The target was a muconolactone isomerase domain-containing protein: MTRSNPTMLYLLDFQVEYGPDMTQKDLFSVWSKEAEAALNAKKAGVVVDLWKCVGERRVIAIVNVESPDILDQILFSLPIMKAMGQYVNVKVTSLRRYEDFANDVNQWLT

The starting antibody Fv, numbered sequentially along each chain, was: VH: EVQLVQSGAEVKKPGESLKISCKGSGYLFTYYWIGWVRQMPGKGLEWMGLIAPRPGNTEYSPSFQGQVTISADKSITTAYLQWSSLKASDTAMYYCARGDLLHPPRYDSWGQGTLVTVSS VL: DIVMTQTPLSSPVTLGQPASISCRSSQSFLGPAGDSNFSWLQQRPGQPPRLLIYEISKRFSGVPDRFSGSGAGTDFTLKISRVEAEDVGVYYCMQSSQPPATFGGGTKVEIK

Modelled complex:
């Protein structure tokens, strides 16, 4: 039985572009801090898992948080968003557990 | 207001078990590490380990690995430090502290401490 | 483990005079981006520790501006510009950049 605020799943899709005078070293310096934060959030169970898309400046993450308000607070706190947020696009997709959807389908048929 | 409230002082004999607690309030408990720190009488601070309350994952200082168990119950926003068999050398003050998950721990709030006395 | 060595062990100070506390680490603990999570804690008599300075030089909320931190590489300093009676206690340096987190041995500040 859930206590009060069950967590929700979100798919995050980060697309990272260079700033106008940013070198690869500049980008990787920022990204190194971002990677540390993301891996700590994974250890804390906030990030379920994440992947660097091969050949792209793109990261896909599944996150597990209590609300979109908390999700935005976490996003605003991310090192890459603080340092170069206007060059980072984040697409957020709400997810449901497939089992819940499957149950809805069966209920609808009855 | 952020608070970490620890369980009361304990007087124990060698060989007894003990579980002390640290209850967090005024913040989102599962978004912070909880660390445990020992201070032996008249001595400095020793980091014992930490827990990520949401998954329950722990990390221990090598000096304390296998000596204590750190756990948490996120439903009551409480972390625990536990011994299966106390020794006289476990006599100390034990502090809990929280650290924000997006940075290496900067222990920005501390419990009041739990004095554990182990003697014959 | 990174060993943090504090000097002096005890610092008796006249009220209103400055105090300076040093901490040296056994090796650098800079992160890959050149960052460092070095902190100073204060423990007043009979109280738990409290955070004073984080990231070498940033004062934590509510910490008076008479406290300042500095350092680079392996050498770090906490300064109290004018010691007040409430500043009596033990000061610890701490690093948490590289596990396990480690503390210095402490420096006792006391009034002469």
């Amino acid at each position: 039985m859930t206590r009060s605020n069950p967590t929700m799943l979100y798919l995050l899709d980060f697309q990272v572009e260079y700033g106008p005078d940013m070198t690869q070293k500049d980008l990787f310096s920022v990204w190194s801090k971002e990677a540390e934060a993301a891996l700590n959030a994974k250890k804390a169970g906030v990030v379920v898992d994440l992947w660097k898309c091969v050949g792209e400046r793109r990261v896909i993450a599944i996150v597990n948080v209590e609300s979109p308000d908390i999700l935005d607070q976490i996003l605003f706190s991310l090192p890459i968003m603080k340092a170069m947020g206007q060059y980072v696009n984040v697409k957020v997709t709400s997810l449901r557990r497939y089992e819940d959807f499957a149950n809805d389908v069966n209920q609808w048929l009855t | 207001e952020v608070q970490l409230v620890q369980s009361g002082a304990e007087v124990k004999k060698p060989g007894e078990s003990l579980k002390i607690s640290c209850k967090g309030s005024g913040y989102l408990f599962t978004y912070y590490w909880i660390g445990w720190v020992r201070q032996m009488p008249g001595k400095g601070l020793e980091w014992m380990g930490l827990i990520a309350p949401r998954p329950g994952n722990t990390e221990y200082s090598p000096s304390f690995q296998g000596q204590v168990t750190i756990s948490a119950d996120k439903s009551i926003t409480t972390a625990y430090l536990q011994w299966s068999s106390l020794k006289a050398s476990d006599t100390a003050m034990y502090y809990c502290a929280r650290g924000d998950l997006l940075h290496p721990p900067r222990y920005d709030s501390w419990g009041q401490g739990t004095l554990v006395t182990v003697s014959s | 483990d990174i060993v943090m060595t504090q000097t002096p062990l005890s610092s008796p100070v006249t009220l209103g005079q400055p105090a300076s506390i040093s901490c040296r680490s056994s090796q650098s603990f800079l992160g890959p981006a050149g960052d460092s999570n070095f902190s100073w804690l204060q423990q007043r008599p009979g109280q738990p520790p409290r955070l004073l300075i984080y990231e070498i030089s940033k004062r934590f909320s509510g910490v008076p501006d008479r406290f300042s931190g500095s350092g680079a590489g392996t050498d770090f300093t906490l300064k109290i510009s004018r010691v007040e009676a409430e500043d009596v206690g033990v000061y610890y340096c701490m690093q948490s950049s590289q596990p396990p987190a480690t503390f210095g041995g402490g420096t006792k500040v006391e009034i002469k």

All structures and effects on binding were computed predictions, not measurements.

The heavy-chain Leu28→Ile + Arg54→Asn + Leu101→Lys substitutions were predicted to reduce affinity sharply. Originally, Leu28 had contacted target Ile70, Arg54 had formed a salt bridge with target Glu66, and Leu101 had rested against target Ala41 and Ala44. The variant could not be placed reliably, so a cost from removing the bridge or introducing charge beside the alanines remained conjecture. The starting design stayed the parent sequence.

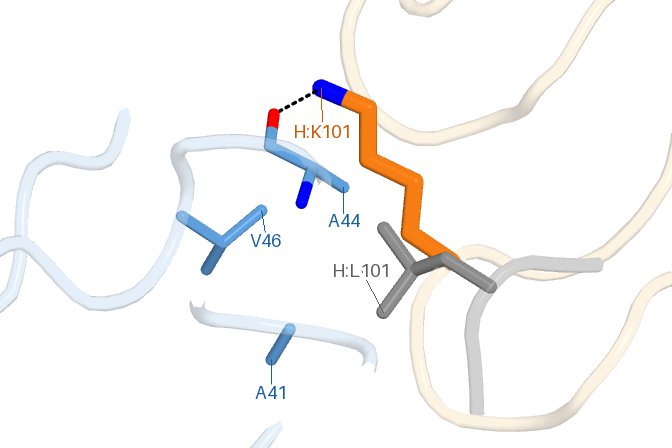
Heavy-chain Leu101→Lys, with the old side chain gray, the new one orange and target Ala41, Ala44 and Val46 blue. Only one of the repeated predictions is pictured each time, with dashes for its possible hydrogen bonds; some don't hold up in repeat predictions, and the text doesn't count them.

For heavy-chain Trp33→Phe, the predicted consequence for complex formation was a large gain. The smaller ring still met target Asn40, Lys43 and Ala44. Heavy-chain Leu101 left target Ala44, but its backbone and that of neighboring Asp100 gained hydrogen bonds to target Asn40, while heavy-chain Tyr31 gained one to the target Glu66 backbone. Reduced bulk may have let these loops settle. This variant became the parent sequence.

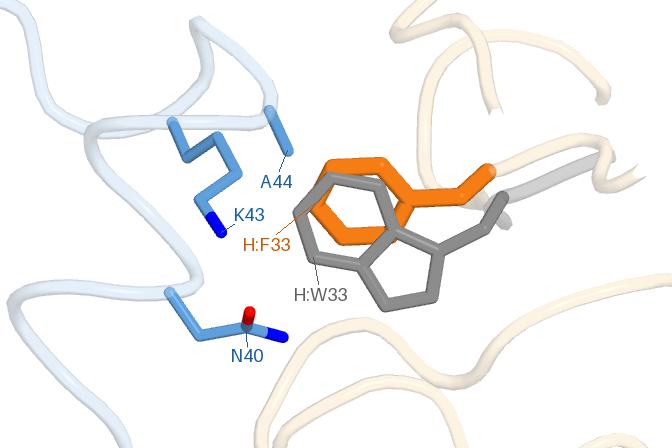
Heavy-chain Trp33→Phe with target Asn40, Lys43 and Ala44.

Computed against the parent sequence, heavy-chain Arg54→Thr + Pro104→His + light-chain Ser36→Glu was strongly negative for binding. No dependable complex emerged. Threonine could not reproduce the arginine's salt bridge, and histidine may have fitted poorly where proline had met target Glu36. The serine had made no consistent contact.

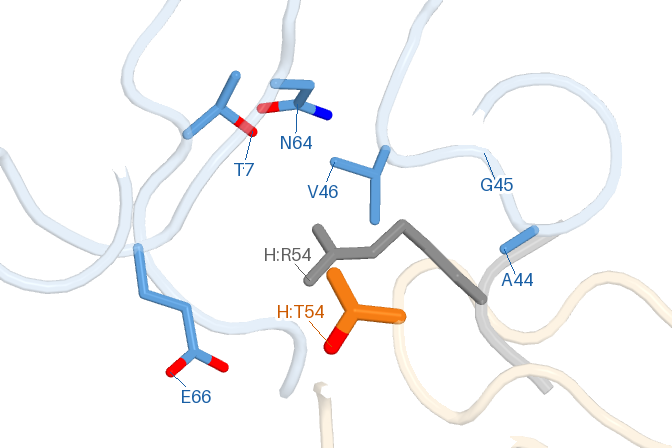
Heavy-chain Arg54→Thr with target Gly45, Val46, Asn64 and Glu66.

With heavy-chain Thr30→Arg + Leu102→Ala + His103→Tyr + light-chain Pro32→Asn present, the binder's hold was expected to loosen greatly. Thr30 and Pro32 had only grazed the target, whereas Leu102 had covered target Ala37, Ser77 and Leu78, and the His103 backbone had bonded to target Asn40. Alanine plausibly left a cavity, but the modelled complex was too uncertain to show this.

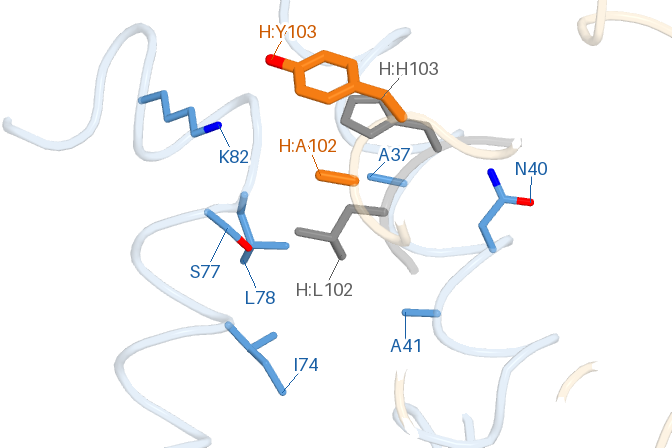
Heavy-chain Leu102→Ala + His103→Tyr with target Ala37, Asn40, Ser77 and Leu78.

When the binder was modified through heavy-chain Phe33→Trp + Pro55→Asn + light-chain Ser36→Leu, its predicted affinity rose. Proline's packing against target Ala44 and Gly45 gave way to hydrogen bonds from heavy-chain Asn55 and Asn57 to the target Lys43 backbone, and the new leucine reached target Lys33. Tryptophan kept target Lys43 and Ala44 but lost Asn40. Since phenylalanine had been favored in isolation, the other substitutions probably offset the reversal or changed its context. All three were carried forward.

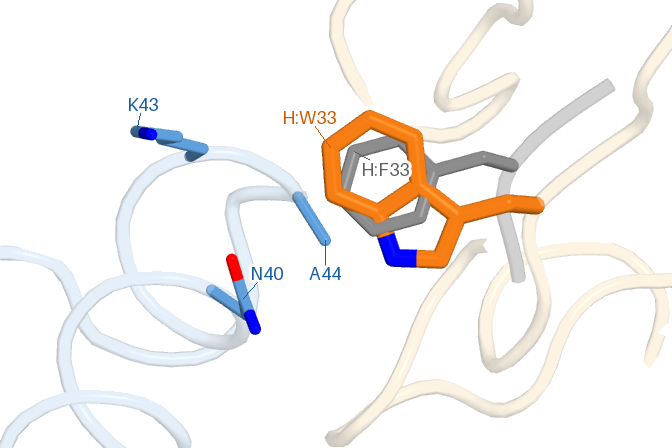
Heavy-chain Phe33→Trp with target Asn40, Lys43 and Ala44.

The light-chain Asn37→His substitution greatly reduced predicted affinity. Histidine preserved the hydrogen bond to target Glu36 and added packing there. However, heavy-chain Leu101 lost target Ile74, heavy-chain Leu102 lost its backbone bond to target Asn40, and heavy-chain Pro104 moved from target Asn40 to Glu36. The larger ring may have displaced this heavy-chain loop, and the variant was not retained.

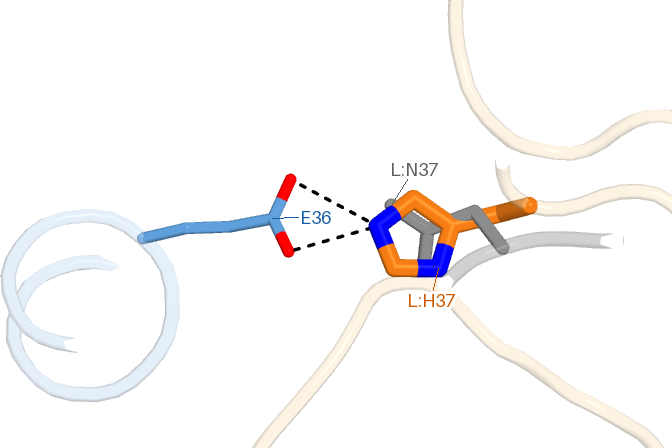
Light-chain Asn37→His with target Glu36.

For heavy-chain Leu28→Ile + Arg54→Lys + Asn55→Ser + light-chain Asn37→Ser, the modelled consequence was a large loss of binding. The heavy-chain replacements kept their main contacts, including the salt bridge, although lysine lacked arginine's bond to the target Gly45 backbone. The short light-chain serine no longer reached target Glu36. Heavy-chain Leu101 and Leu102 again lost their links to target Ile74 and Asn40, respectively, suggesting that these mattered.

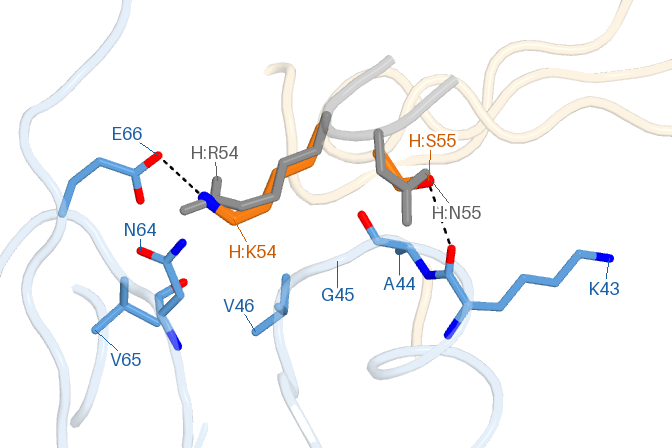
Heavy-chain Arg54→Lys + Asn55→Ser with target Lys43, Gly45, Asn64 and Glu66.

Relative to the parent sequence, heavy-chain Pro105→Phe + light-chain Gly34→Ala + Asn37→His + Ser97→Leu was computed to be positive for binding. Only the histidine consistently touched the target, keeping the bond to Glu36. Elsewhere, light-chain Asp35 gained a salt bridge to target Lys33, light-chain Ala33 exchanged target Glu36 for Ser32, and heavy-chain Leu101 reached target Ala41. Because histidine alone had been unfavorable, its companions may have reshaped the loops to accommodate it. This variant became the parent sequence.

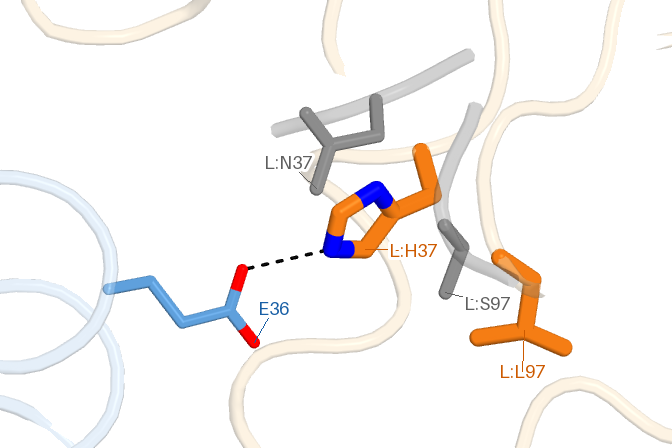
Light-chain Asn37→His + Ser97→Leu with target Glu36.

With heavy-chain Asn55→Ile + Leu101→Phe + light-chain His37→Lys in place, the predicted hold loosened. Phenylalanine retained leucine's contacts with target Ala41, Val46 and Ile74, and lysine formed a salt bridge with target Glu36. However, the nonpolar isoleucine gave up the bond to the target Lys43 backbone. Heavy-chain Tyr31 also lost its bond to the target Glu66 backbone, and light-chain Asp35 its salt bridge. These losses apparently outweighed the gains.

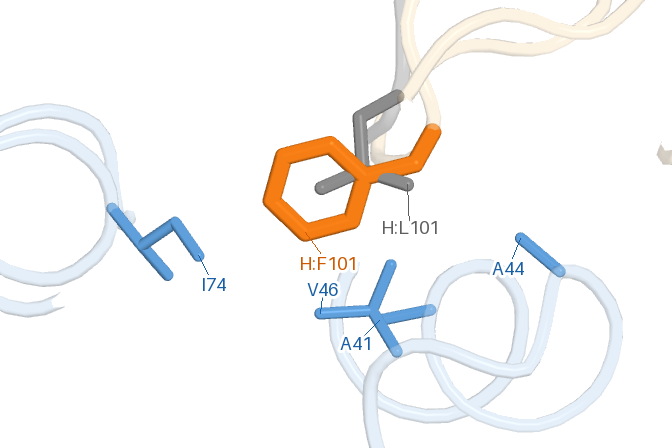
Heavy-chain Leu101→Phe with target Ala41, Val46 and Ile74.

On modification through heavy-chain Arg54→Pro + Leu102→Ile + Pro104→Leu + light-chain Leu36→Phe, computed affinity fell steeply. Proline at position 54, with neither charge nor hydrogen-bond donors, forfeited the bridge to target Glu66 and the bonds to the target backbone at Gly45 and Asn64, a likely major cost. Isoleucine lost target Leu78, while the other two replacements kept their partners.

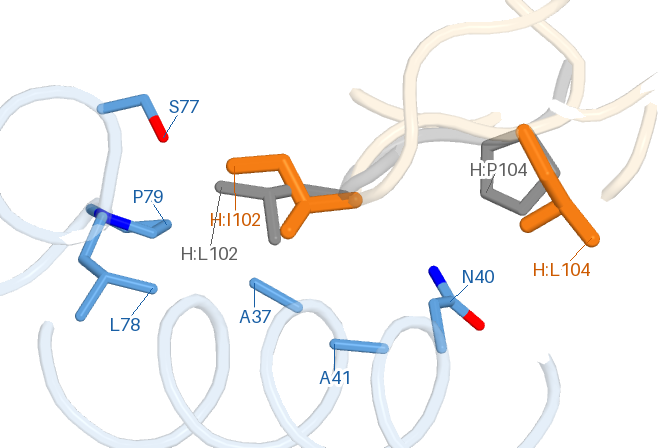
Heavy-chain Leu102→Ile + Pro104→Leu with target Ala37, Asn40, Ser77 and Leu78.

The heavy-chain Tyr31→Phe + Arg54→Tyr + Pro104→Met + light-chain Asp35→Asn substitutions were predicted to reduce affinity markedly. Without its hydroxyl, residue 31 lost both hydrogen bonds to target Glu66, along with contact to target Ile74. The neutral residues at 54 and 35 abolished the bridges to target Glu66 and Lys33. Much packing survived, including methionine against target Asn40, but seemingly could not replace the polar interactions.

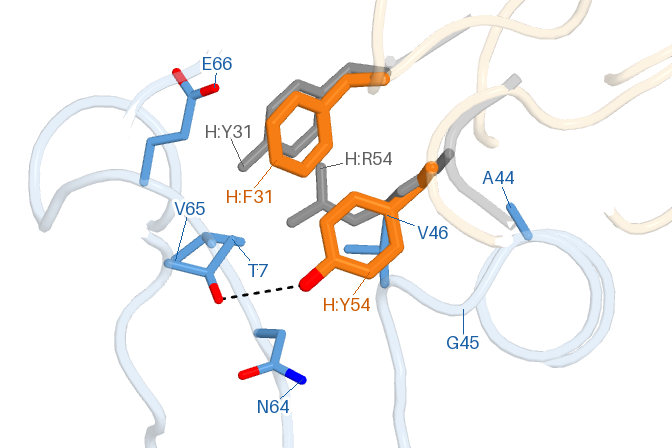
Heavy-chain Tyr31→Phe + Arg54→Tyr with target Thr7, Val46, Asn64 and Glu66.

For heavy-chain Tyr31→Leu + Arg54→Ser + Leu102→Asn + light-chain Leu36→Tyr, the expected effect on complex formation was a large loss. Neither leucine nor serine engaged target Glu66, probably leaving that acidic group poorly satisfied. Asparagine traded packing against target Ser77 and Leu78 for hydrogen bonds to Ser77. The new tyrosine still met target Lys33, but the salt bridge from light-chain Asp35 disappeared.

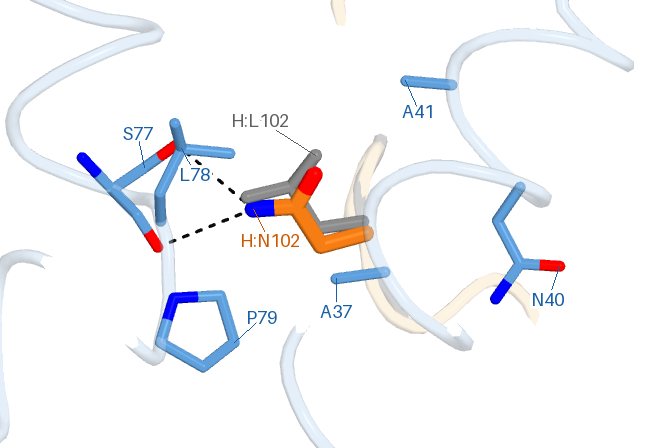
Heavy-chain Leu102→Asn with target Ala37, Asn40, Ser77 and Leu78.

Computed against the parent sequence, heavy-chain Tyr31→Ile + Leu102→Ile + Pro104→His + light-chain Ala33→Tyr was strongly negative for binding. Of tyrosine's broad footprint, Ile31 retained only target Ile70. Ile102 lost target Leu78, His104 merely brushed target Asn40, and the light-chain tyrosine exchanged target Lys33 for Glu36. Keeping heavy-chain Arg54 was therefore insufficient, perhaps because the surrounding packing had thinned.

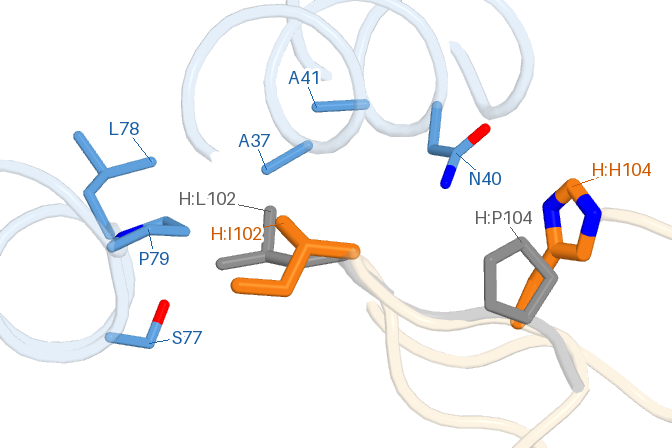
Heavy-chain Leu102→Ile + Pro104→His with target Ala37, Asn40, Ser77 and Leu78.

With heavy-chain Trp33→Gln + Leu101→Phe + light-chain Leu36→Pro + His37→Val present, the hold was expected to loosen. Phenylalanine again preserved leucine's contacts, so the cost more likely lay elsewhere. Glutamine lacked the aromatic surface that had covered target Lys43 and Ala44, proline met target Glu36 instead of Lys33, and valine could not maintain the hydrogen bond to that glutamate.

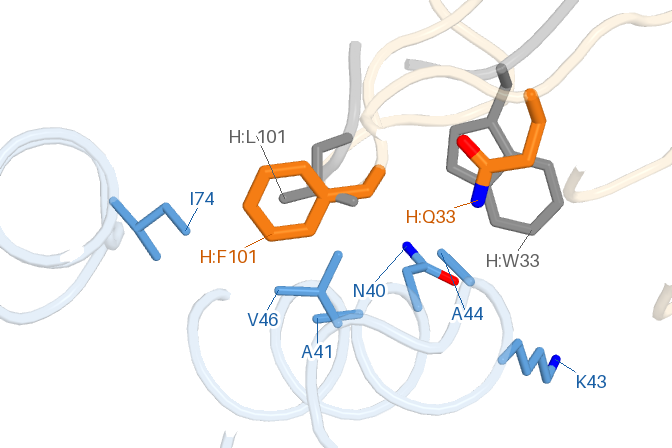
Heavy-chain Trp33→Gln + Leu101→Phe with target Ala41, Lys43, Ala44 and Ile74.

When the binder was modified through heavy-chain Tyr31→Phe + Arg54→Ser + Leu102→Ile + light-chain Asp35→Pro, predicted affinity fell sharply. Positions 31 and 54 both released target Glu66, isoleucine again missed target Leu78, and proline removed the bridge to target Lys33. A new bond from serine to the target Ala44 backbone appeared to offer little compensation.

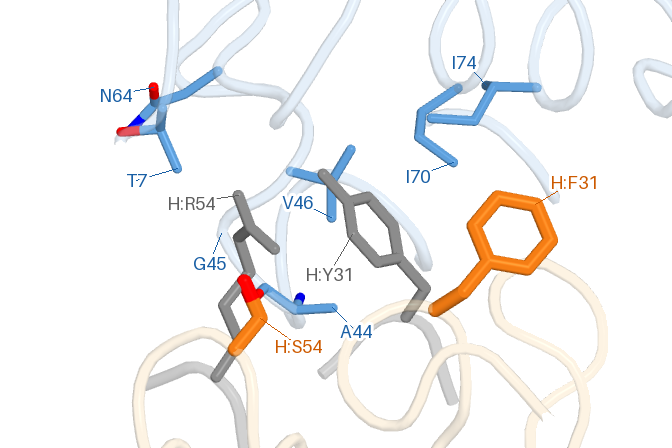
Heavy-chain Tyr31→Phe + Arg54→Ser with target Ala44, Val46, Ile70 and Ile74.

The best design overall, predicted to bind far better than the start, carried heavy-chain Pro55→Asn + Pro105→Phe + light-chain Gly34→Ala + Ser36→Leu + Asn37→His + Ser97→Leu: VH: EVQLVQSGAEVKKPGESLKISCKGSGYLFTYYWIGWVRQMPGKGLEWMGLIAPRNGNTEYSPSFQGQVTISADKSITTAYLQWSSLKASDTAMYYCARGDLLHPFRYDSWGQGTLVTVSS VL: DIVMTQTPLSSPVTLGQPASISCRSSQSFLGPAADLHFSWLQQRPGQPPRLLIYEISKRFSGVPDRFSGSGAGTDFTLKISRVEAEDVGVYYCMQSLQPPATFGGGTKVEIK

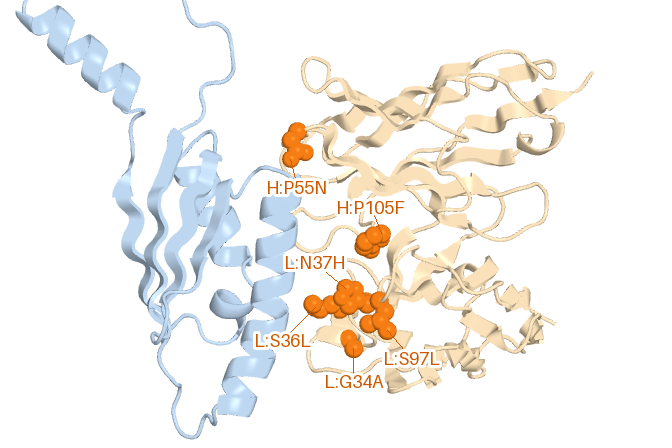
The final complex, with the target pale blue, the binder pale orange and side chains differing from the start as orange spheres.

The predictions favored a binder that engaged target Glu66 and its surroundings with both heavy-chain Tyr31, supplying a ring and a hydroxyl, and Arg54, supplying charge and hydrogen-bond donors. They also favored heavy-chain Leu102 against target Ala37, Ser77 and Leu78, and compact heavy-chain Pro104 beside target Asn40. Every variant altering one of these four fared far worse, although none was changed alone. Elsewhere in the heavy chain, the preferred designs had an aromatic residue at 33 over target Lys43 and Ala44, a hydrogen-bonding residue at 55, and a hydrophobic one at 101 facing target Ala41, Val46 and Ile74.

In the light chain, the predictions favored acidic Asp35 and nonpolar Leu36 around target Lys33, and a hydrogen-bond donor at 37 for target Glu36, with histidine favored only alongside its accompanying substitutions. They argued against trading polar anchors for packing alone, shrinking or charging the hydrophobic contacts, and adding a local contact at the expense of a neighboring loop.